Substitutions in a nanobody against a DUF721 domain protein

The target was a DUF721 domain-containing protein from Candidatus Uhrbacteria, possibly just one domain of it. Its site centred on a helix carrying Arg37, Asp38 and Val39 and the following loop, with Leu40, Phe42, Asp43 and Asp45. A helical stretch from Tyr70 to Glu77, the strand residue Arg49 and the terminal Leu106 and Leu107 bordered it.

Target sequence: MGMSSMKQLVRRQIQRKQFGTAITSSQIVGWGNEFLRDVLPFDKDADARVISYKDGFLKIVTKSGSTTQYLKEFEEELRNRMMEKFQDTKLEKVIFQINRALLEELL

Starting binder, a 115-residue nanobody: EVQLVESGGGLVQTGDSLRLSCAASGSDVDSDKFAWFRQAPGKQRELVARVNPDGDASYADFAKVRFTISRDTAKQTVYLQMSSLRPEDTAVYYCAVDAKRRSYWGQGTQVTVSS

Predicted complex (target, then binder):
């Protein structure tokens, strides 16, 4: 009885690994850049980019302080939509970095 | 709520023409700024053409001779007429509108140009 239950538990874990899709930082970054696309006017599409997600920290590079201030107004919406899209993913903090040269390299 | 639906994409040959359509609802086509963007695999999304409320249009360098943006206010539709298509024009094409200090985007329509 105990060995049969252990075997079932192991099989369920194997099935989860076989059929489960691990959420990757690149999937979160890709989604985040679609979010930025939606909340920025399209003439400012190149003024910010999500560049990484690691351990609950989402890093956004912006062209200027005014872009950073604008995007801070959407931080709560970003958190809510991210939690809906990626279950079991948490957003501890959005980190903004002003870096025009890096944005030009990414474009 | 603003909704944009692109159509008219497909597989065509080099040198062909193609007209993309963007049906808009929930926005005001004659007072909002519309644009077409494209994104090829592995590349950043790039502007193709835009039209301002006053009717002025502007184009990316690769598009200014071969592509024309226009709109039909009665049908609430924005068009992209593409001529002399080349394989490098292969991309997903997106319609976008700026309204209330943010943008709205369609799902995209695939254009594939074979040699």
């Amino acid at each position: 009885m105990g060995m049969s239950s252990m075997k079932q538990l192991v099989r369920r874990q194997i099935q989860r690994k076989q059929f489960g899709t691990a959420i990757t930082s690149s999937q979160i970054v890709g989604w985040g850049n679609e979010f930025l696309r939606d909340v920025l006017p399209f003439d400012k599409d190149a003024d910010a980019r999500v560049i990484s997600y690691k351990d609950g920290f989402l890093k956004i590079v912006t062209k200027s302080g005014s872009t950073t201030q604008y995007l801070k107004e959407f931080e709560e919406e970003l958190r809510n939509r991210m939690m809906e899209k990626f279950q079991d993913t948490k957003l501890e903090k959005v980190i903004f970095q002003i870096n025009r040269a890096l944005l030009e390299e990414l474009l | 709520e603003v909704q944009l639906v692109e159509s008219g994409g497909g597989l065509v040959q080099t040198g062909d023409s193609l007209r993309l359509s963007c049906a808009a609802s929930g926005s005001d086509v004659d007072s909002d700024k519309f644009a077409w963007f494209r994104q090829a695999p592995g590349k950043q999304r790039e502007l193709v053409a835009r039209v301002n409320p006053d009717g002025d249009a502007s184009y990316a360098d690769f598009a200014k001779v071969r592509f024309t943006i226009s709109r039909d206010t009665a049908k609430q539709t924005v068009y992209l007429q593409m001529s002399s298509l080349r394989p490098e024009d292969t991309a997903v094409y997106y319609c976008a509108v700026d309204a209330k200090r943010r943008s709205y985007w369609g799902q995209g329509t695939q254009v594939t140009v074979s040699s």

Residues are numbered sequentially along each chain, not by an antibody scheme. All structures and outcomes here were computed, and none was checked by experiment. Each mutant was made from, and compared with, the best design up to that point, called the working design. Substitutions always refer to the binder.

1. The model said that Ala96 to Tyr weakened the interface. Ala96, in CDR3, had packed against the target's Phe42, and the mutant could not be placed with confidence. A tyrosine ring probably needed more room than this spot offered. The starting sequence remained the working design.

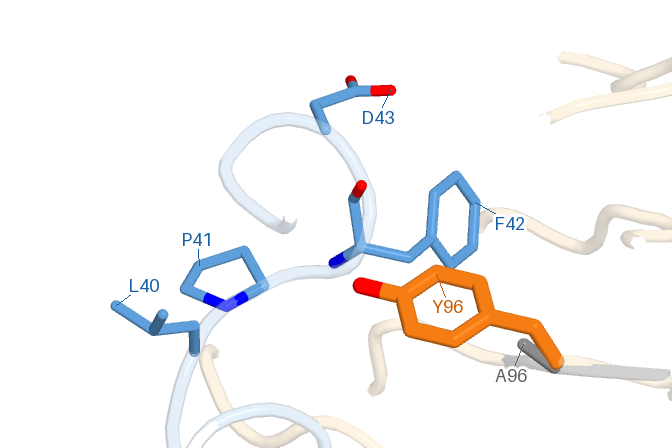
Ala96 to Tyr laid onto the earlier pose, with the old side chain gray, the new one orange and target residues Leu40 to Asp43 blue. Each close-up shows one of several predicted models, with close polar atoms joined by dashes; the description keeps to bonds found in a majority of the models.

2. When Arg101 to Met was applied in CDR3, predicted binding weakened. The backbone of Arg101 had hydrogen-bonded to the target's Tyr70, and the mutant had no reliable pose. Methionine could offer the same backbone bond, so the loss may instead reflect removing a positive charge near the target's Glu73.

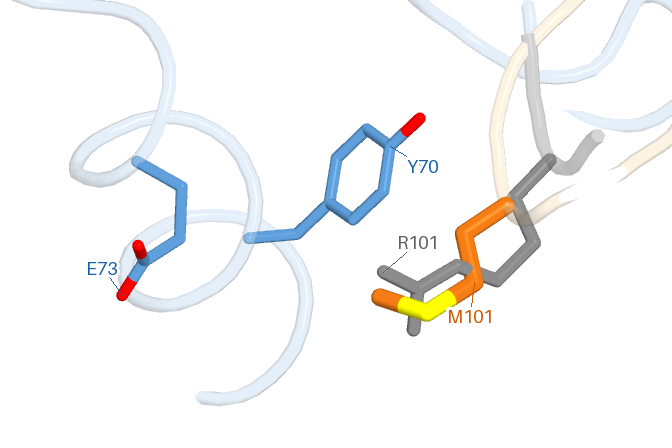
Arg101 to Met beside target Tyr70 and Glu73.

3. With Ala35 to Pro, Val97 to Leu, Asp98 to Gly and Arg101 to Tyr in place, modelled binding was weaker, and the pose was uncertain. Ala35 in CDR1 and Asp98 in CDR3 had packed on the target's Phe42, Asp98 also bonding to its backbone, while Val97 had only brushed it. Glycine removed a contacting side chain, proline may have strained the backbone, and the charge at 101 was again gone.

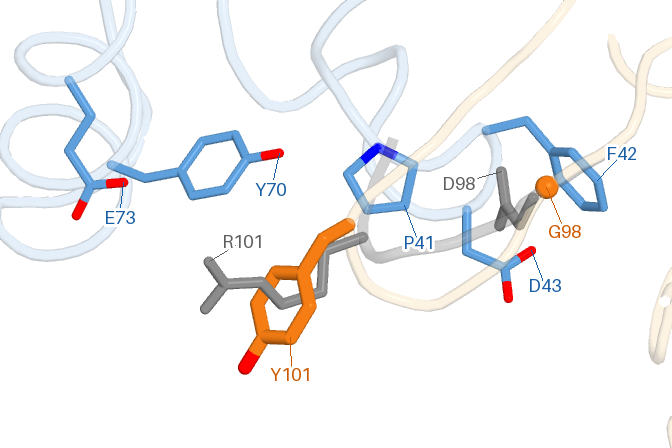
Arg101 to Tyr and Asp98 to Gly on the earlier pose, with target Pro41, Phe42, Asp43, Tyr70 and Glu73.

4. Next came Arg101 to Thr, Arg102 to Val and Ser103 to Gly, all in CDR3, which hurt predicted binding and left no trustworthy pose. Arg102 had formed a salt bridge with the target's Glu77, and Ser103 had hydrogen-bonded to the target backbone at Arg37, Asp38 and Leu40. Valine and glycine have no polar side-chain groups, so several interactions were plausibly lost together.

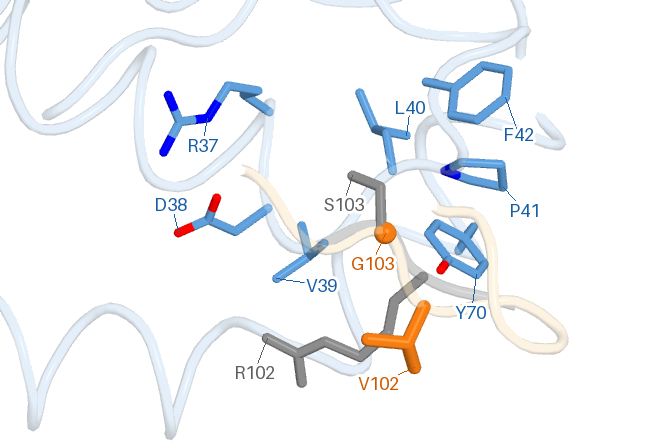
Ser103 to Gly and Arg102 to Val on the earlier pose, with target Arg37 to Phe42 and Tyr70.

5. For Asp56 to Ser, Lys100 to Ala, Arg102 to His and Ser103 to Asn, predicted affinity improved. Positions 56 and 100 made no steady contact before or after. His102 replaced the salt bridge to the target's Glu77 with a hydrogen bond, packed on Glu77 and Phe74, and no longer set a positive charge against target Arg81. Asn103 kept the backbone bonds and now packed on target Asp38 as well as Phe42.

Elsewhere, binder Arg101 gained packing on target Phe74, while Lys33 lost its salt bridge to target Asp43 and Gln44 its bond to target Leu106. Relief of charge repulsion may have helped, but no substitution was tested alone. All four entered the working design.

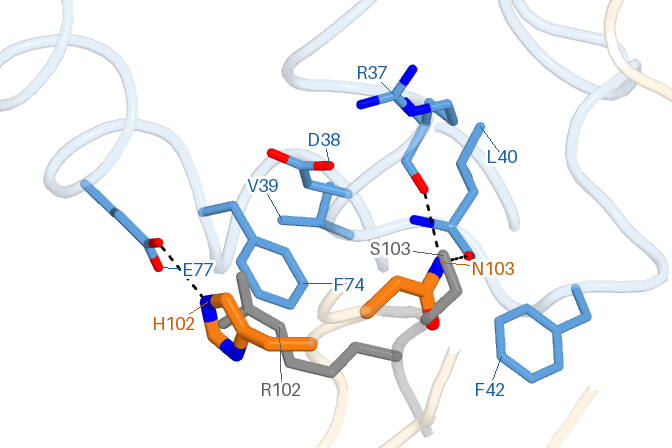
Ser103 to Asn and Arg102 to His, with target Arg37 to Leu40, Phe42, Phe74 and Glu77.

6. According to the model, Ala35 to Gly, Arg50 to Glu, Arg101 to Ser and Asn103 to Tyr greatly weakened the interface, and no dependable pose emerged. Serine could not keep the salt bridge that Arg101 now made with the target's Glu73. Glutamate at 50, in CDR2, would face the like charge of target Asp43, and tyrosine may have been too large to sit against the target backbone as Asn103 had.

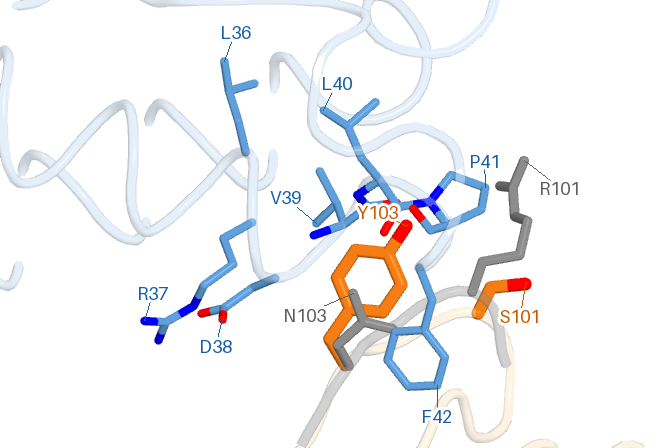
Asn103 to Tyr and Arg101 to Ser on the earlier pose, with target Leu36 to Phe42.

7. When Phe34 to Pro, Asp98 to Ser and Asn103 to Asp were applied, predicted binding fell sharply and the placement became unreliable. Phe34, in CDR1, had only grazed the target's Phe42, whereas Asp98 had packed on it. Aspartate resembles asparagine in shape, but it lacks the amide hydrogens that can bond to backbone carbonyls, and it would bring negative charge beside target Asp38.

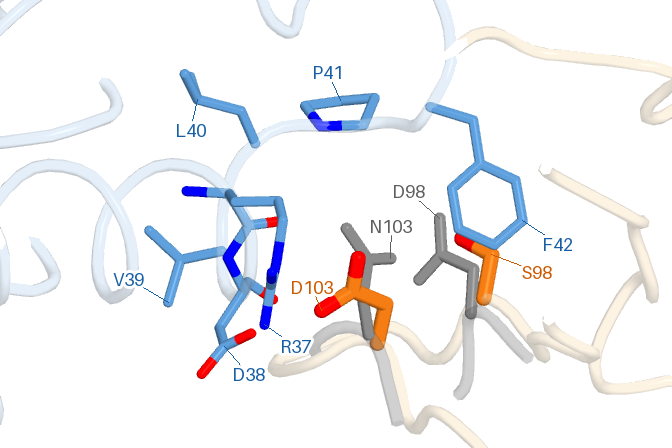
Asn103 to Asp and Asp98 to Ser on the earlier pose, with target Arg37 to Phe42.

8. With Ala35 to Arg, Val97 to Ile, His102 to Tyr and Asn103 to Trp in place, modelled binding was far weaker. Ala35 and Asn103 had both lain against the target's Phe42, and His102 had bonded to its Glu77. All three grew larger, so crowding was a reasonable suspect, although the pose was too uncertain to show a clash.

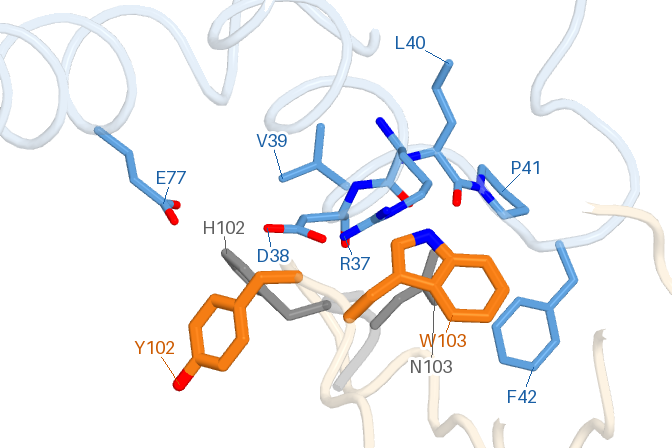
Asn103 to Trp and His102 to Tyr on the earlier pose, with target Arg37 to Phe42 and Glu77.

9. Ser31 to Asn, Asp32 to Glu and Arg50 to Thr helped predicted binding greatly. The two CDR1 positions had no steady target contact in either form. Arg50 had only skimmed the target's Asp43, and Thr50 lightly met Phe42 instead. In the framework, binder Phe37 gained packing on target Asp45, Gln44 bonded to target Arg49 and packed on Leu107, and Arg45 no longer lay close to the like charge of target Arg37.

A shorter residue at 50 may have let the framework settle more closely, though the CDR1 changes could also have contributed. All three were carried forward.

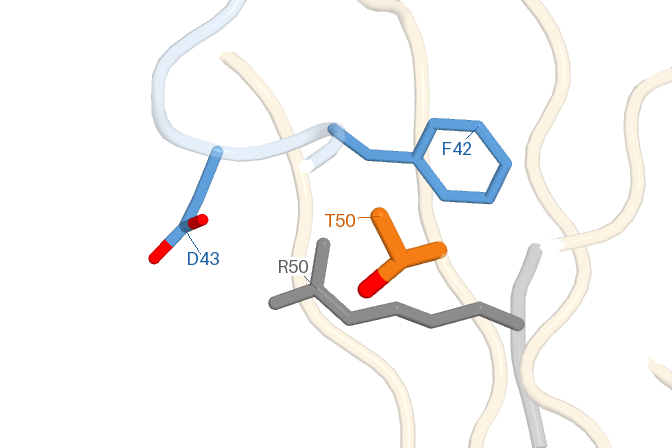
Arg50 to Thr beside target Phe42 and Asp43.

10. For Phe34 to Leu, Ala35 to Leu, Val97 to Ala and Asp98 to Asn, predicted affinity worsened greatly. Leu35 and Asn98 still packed on the target's Phe42 and Ala97 still brushed it, but Leu34 lost touch. Binder Trp105 gained packing on Phe42 while Lys33 lost it, and the framework contacts from Phe37 to target Asp45 and Gln44 to target Arg49 disappeared. Repacking around the ring apparently disturbed more distant parts of the interface.

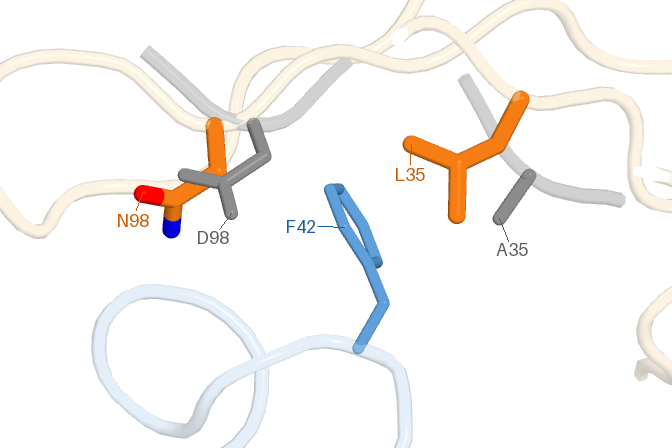
Asp98 to Asn and Ala35 to Leu around target Phe42.

11. The model said that Phe34 to Ala, Thr50 to Arg, His102 to Ala and Asn103 to Ser weakened the interface severely, with no convincing pose. Two of these restored starting residues. Alanine at 102 could not hydrogen-bond to the target's Glu77 as histidine had, and losing the ring at 34 may have unsettled the binder's own packing.

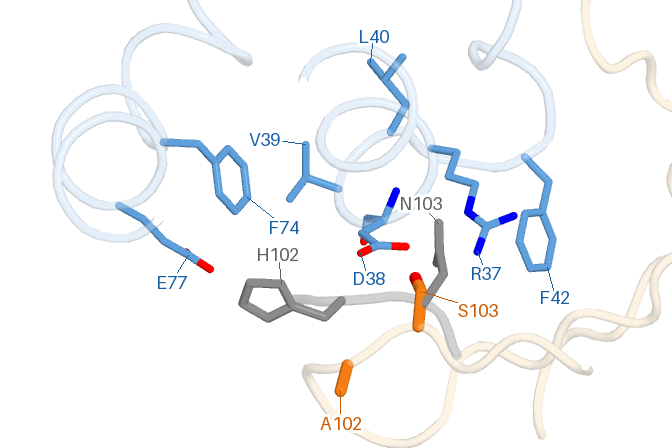
Asn103 to Ser and His102 to Ala on the earlier pose, with target Arg37 to Leu40, Phe42, Phe74 and Glu77.

12. When Lys33 to Thr, Phe34 to Gly, Asp98 to Leu and Asn103 to Phe were applied, predicted binding dropped steeply and the pose was unresolved. Lys33, Asp98 and Asn103 had all packed on the target's Phe42. Hydrophobic replacements might seem to suit an aromatic ring, but phenylalanine at 103 offered no side-chain hydrogen bonds to the target backbone, and glycine at 34 may have loosened CDR1.

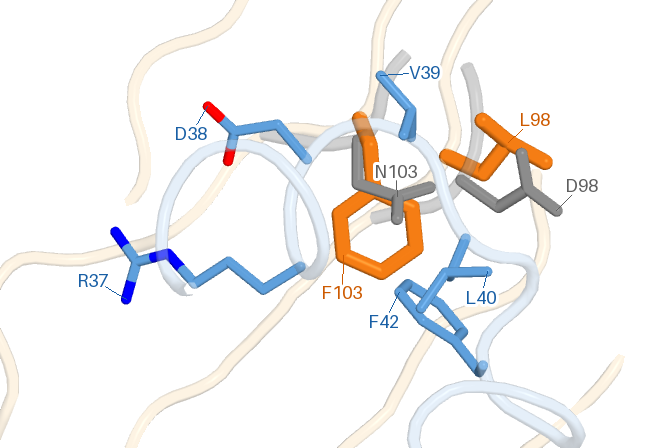
Asn103 to Phe and Asp98 to Leu on the earlier pose, with target Arg37 to Leu40 and Phe42.

13. With Thr50 to Ser, Ala96 to Phe, Asp98 to Asn and Arg101 to Phe in place, modelled binding was much weaker, and the mutant had no credible placement. Arg101 had made only glancing contacts in this working design. An aromatic residue at 96, where alanine had met the target's Phe42, echoed the first mutant and was a likely contributor.

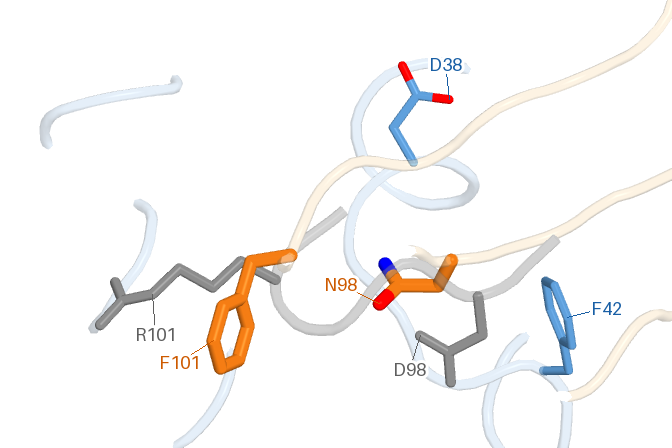
Arg101 to Phe and Asp98 to Asn on the earlier pose, with target Asp38 and Phe42.

14. Turning to Arg101 to Thr, His102 to Asn and Asn103 to Thr, these hurt predicted binding badly and left the pose in doubt. All three new residues were polar, yet they may have lacked the reach or geometry for the bonds from 102 to target Glu77 and from 103 to the target backbone.

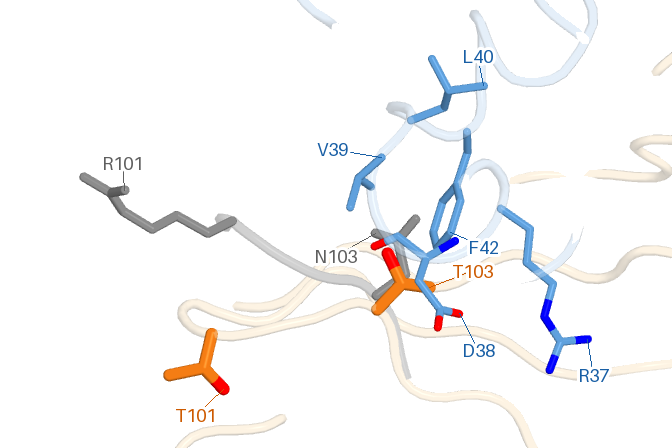
Asn103 to Thr and Arg101 to Thr on the earlier pose, with target Arg37 to Leu40 and Phe42.

15. For Lys33 to Leu, Phe34 to Tyr and Val97 to Phe, predicted affinity worsened greatly. Leu33 packed on the target's Phe42 as lysine had, and the other two positions still only grazed it. However, the pose shifted, and binder Arg45 lost its packing on target Asp45. The local contacts did little to explain so large a drop.

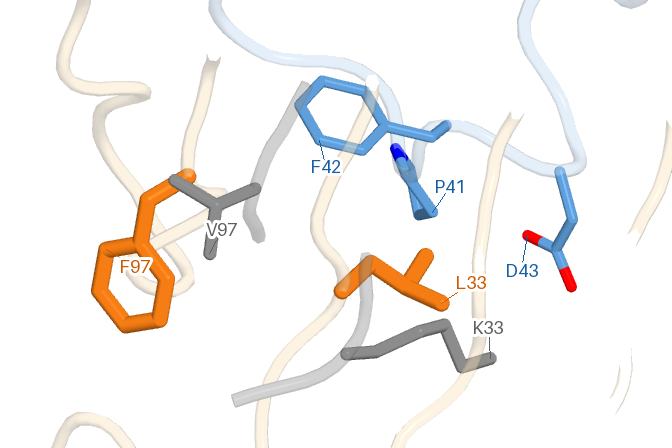
Lys33 to Leu and Val97 to Phe near target Pro41, Phe42 and Asp43.

16. In the model, Phe34 to Tyr, Ala35 to Thr and Asn103 to Phe weakened the interface greatly, and no firm pose was found. Threonine added bulk where Ala35 had met the target's Phe42. Phenylalanine again replaced the amide at 103, probably a poor exchange beside the target's polar backbone.

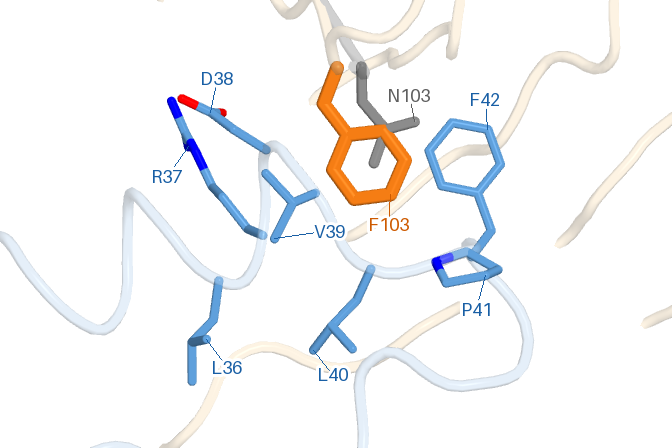
Asn103 to Phe on the earlier pose, with target Leu36 to Phe42.

17. When Ala99 to Val was applied in CDR3, predicted binding strengthened. Neither residue made steady contact with the target, and binder Trp105 actually lost its hydrogen bond to the backbone of target Arg37. The contacts did not explain the gain, though valine may have steadied the loop. It joined the working design.

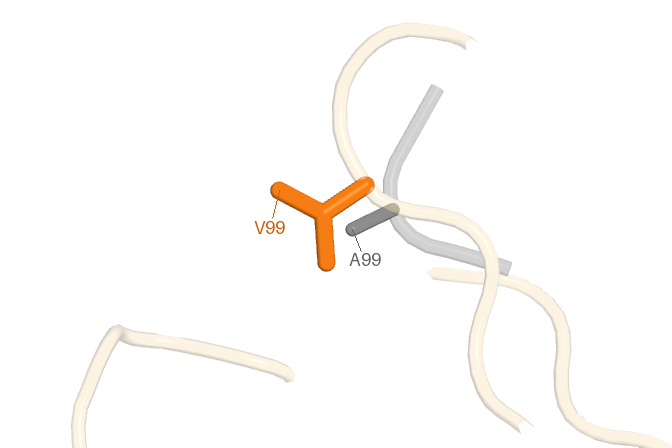
Ala99 to Val, with no target residue close enough to be drawn.

18. With Phe34 to Met, His102 to Asp and Asn103 to Leu in place, modelled binding was far weaker, and the pose could not be trusted. Aspartate put a negative charge where histidine had bonded to the target's Glu77, which would likely repel it. Leucine approximated the size of Asn103 but lacked its hydrogen-bonding amide.

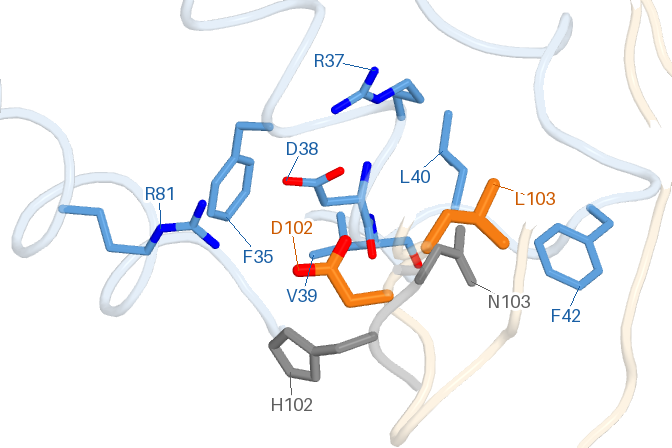
Asn103 to Leu and His102 to Asp on the earlier pose, with target Phe35, Arg37 to Leu40, Phe42 and Arg81.

The best design overall was mutant 17, with a confidently modelled interface and far better predicted binding than the start. It carried Ser31 to Asn, Asp32 to Glu, Arg50 to Thr, Asp56 to Ser, Ala99 to Val, Lys100 to Ala, Arg102 to His and Ser103 to Asn.

Final sequence: EVQLVESGGGLVQTGDSLRLSCAASGSDVDNEKFAWFRQAPGKQRELVATVNPDGSASYADFAKVRFTISRDTAKQTVYLQMSSLRPEDTAVYYCAVDVARHNYWGQGTQVTVSS

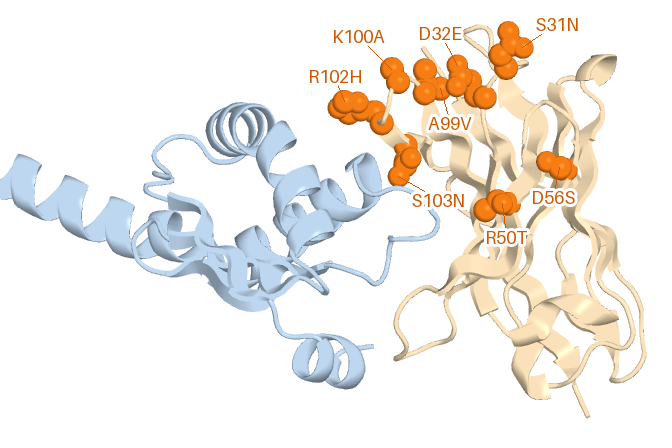
The whole final complex, with the target pale blue, the binder pale orange and the side chains changed from the start as orange spheres.

The predictions favored a close fit around the target's Phe42, formed by binder Lys33, Ala35, Phe37, Leu47, Thr50, Ala96, Asp98 and Asn103. Alanine suited 35 and 96, and a short, uncharged residue appeared to suit 50. They also favored a compact, neutral hydrogen-bond donor at 103, facing the target backbone from Arg37 to Leu40, along with histidine at 102 for target Glu77 and arginine at 101 for target Glu73 and Phe74. In the framework, Gln44 supplied a hydrogen bond to target Arg49, Arg45 a salt bridge to target Asp45, and Trp105 packing on target Arg37. Valine was preferred to alanine at 99, away from the interface.

The predictions argued against aromatic residues at 96, uncharged residues at 101, bulky or hydrophobic residues at 103, acidic residues at 50, 102 or 103, and replacing Phe34. Only Tyr96 and Met101 among these were tested alone, so the other warnings rested on mutants with several substitutions.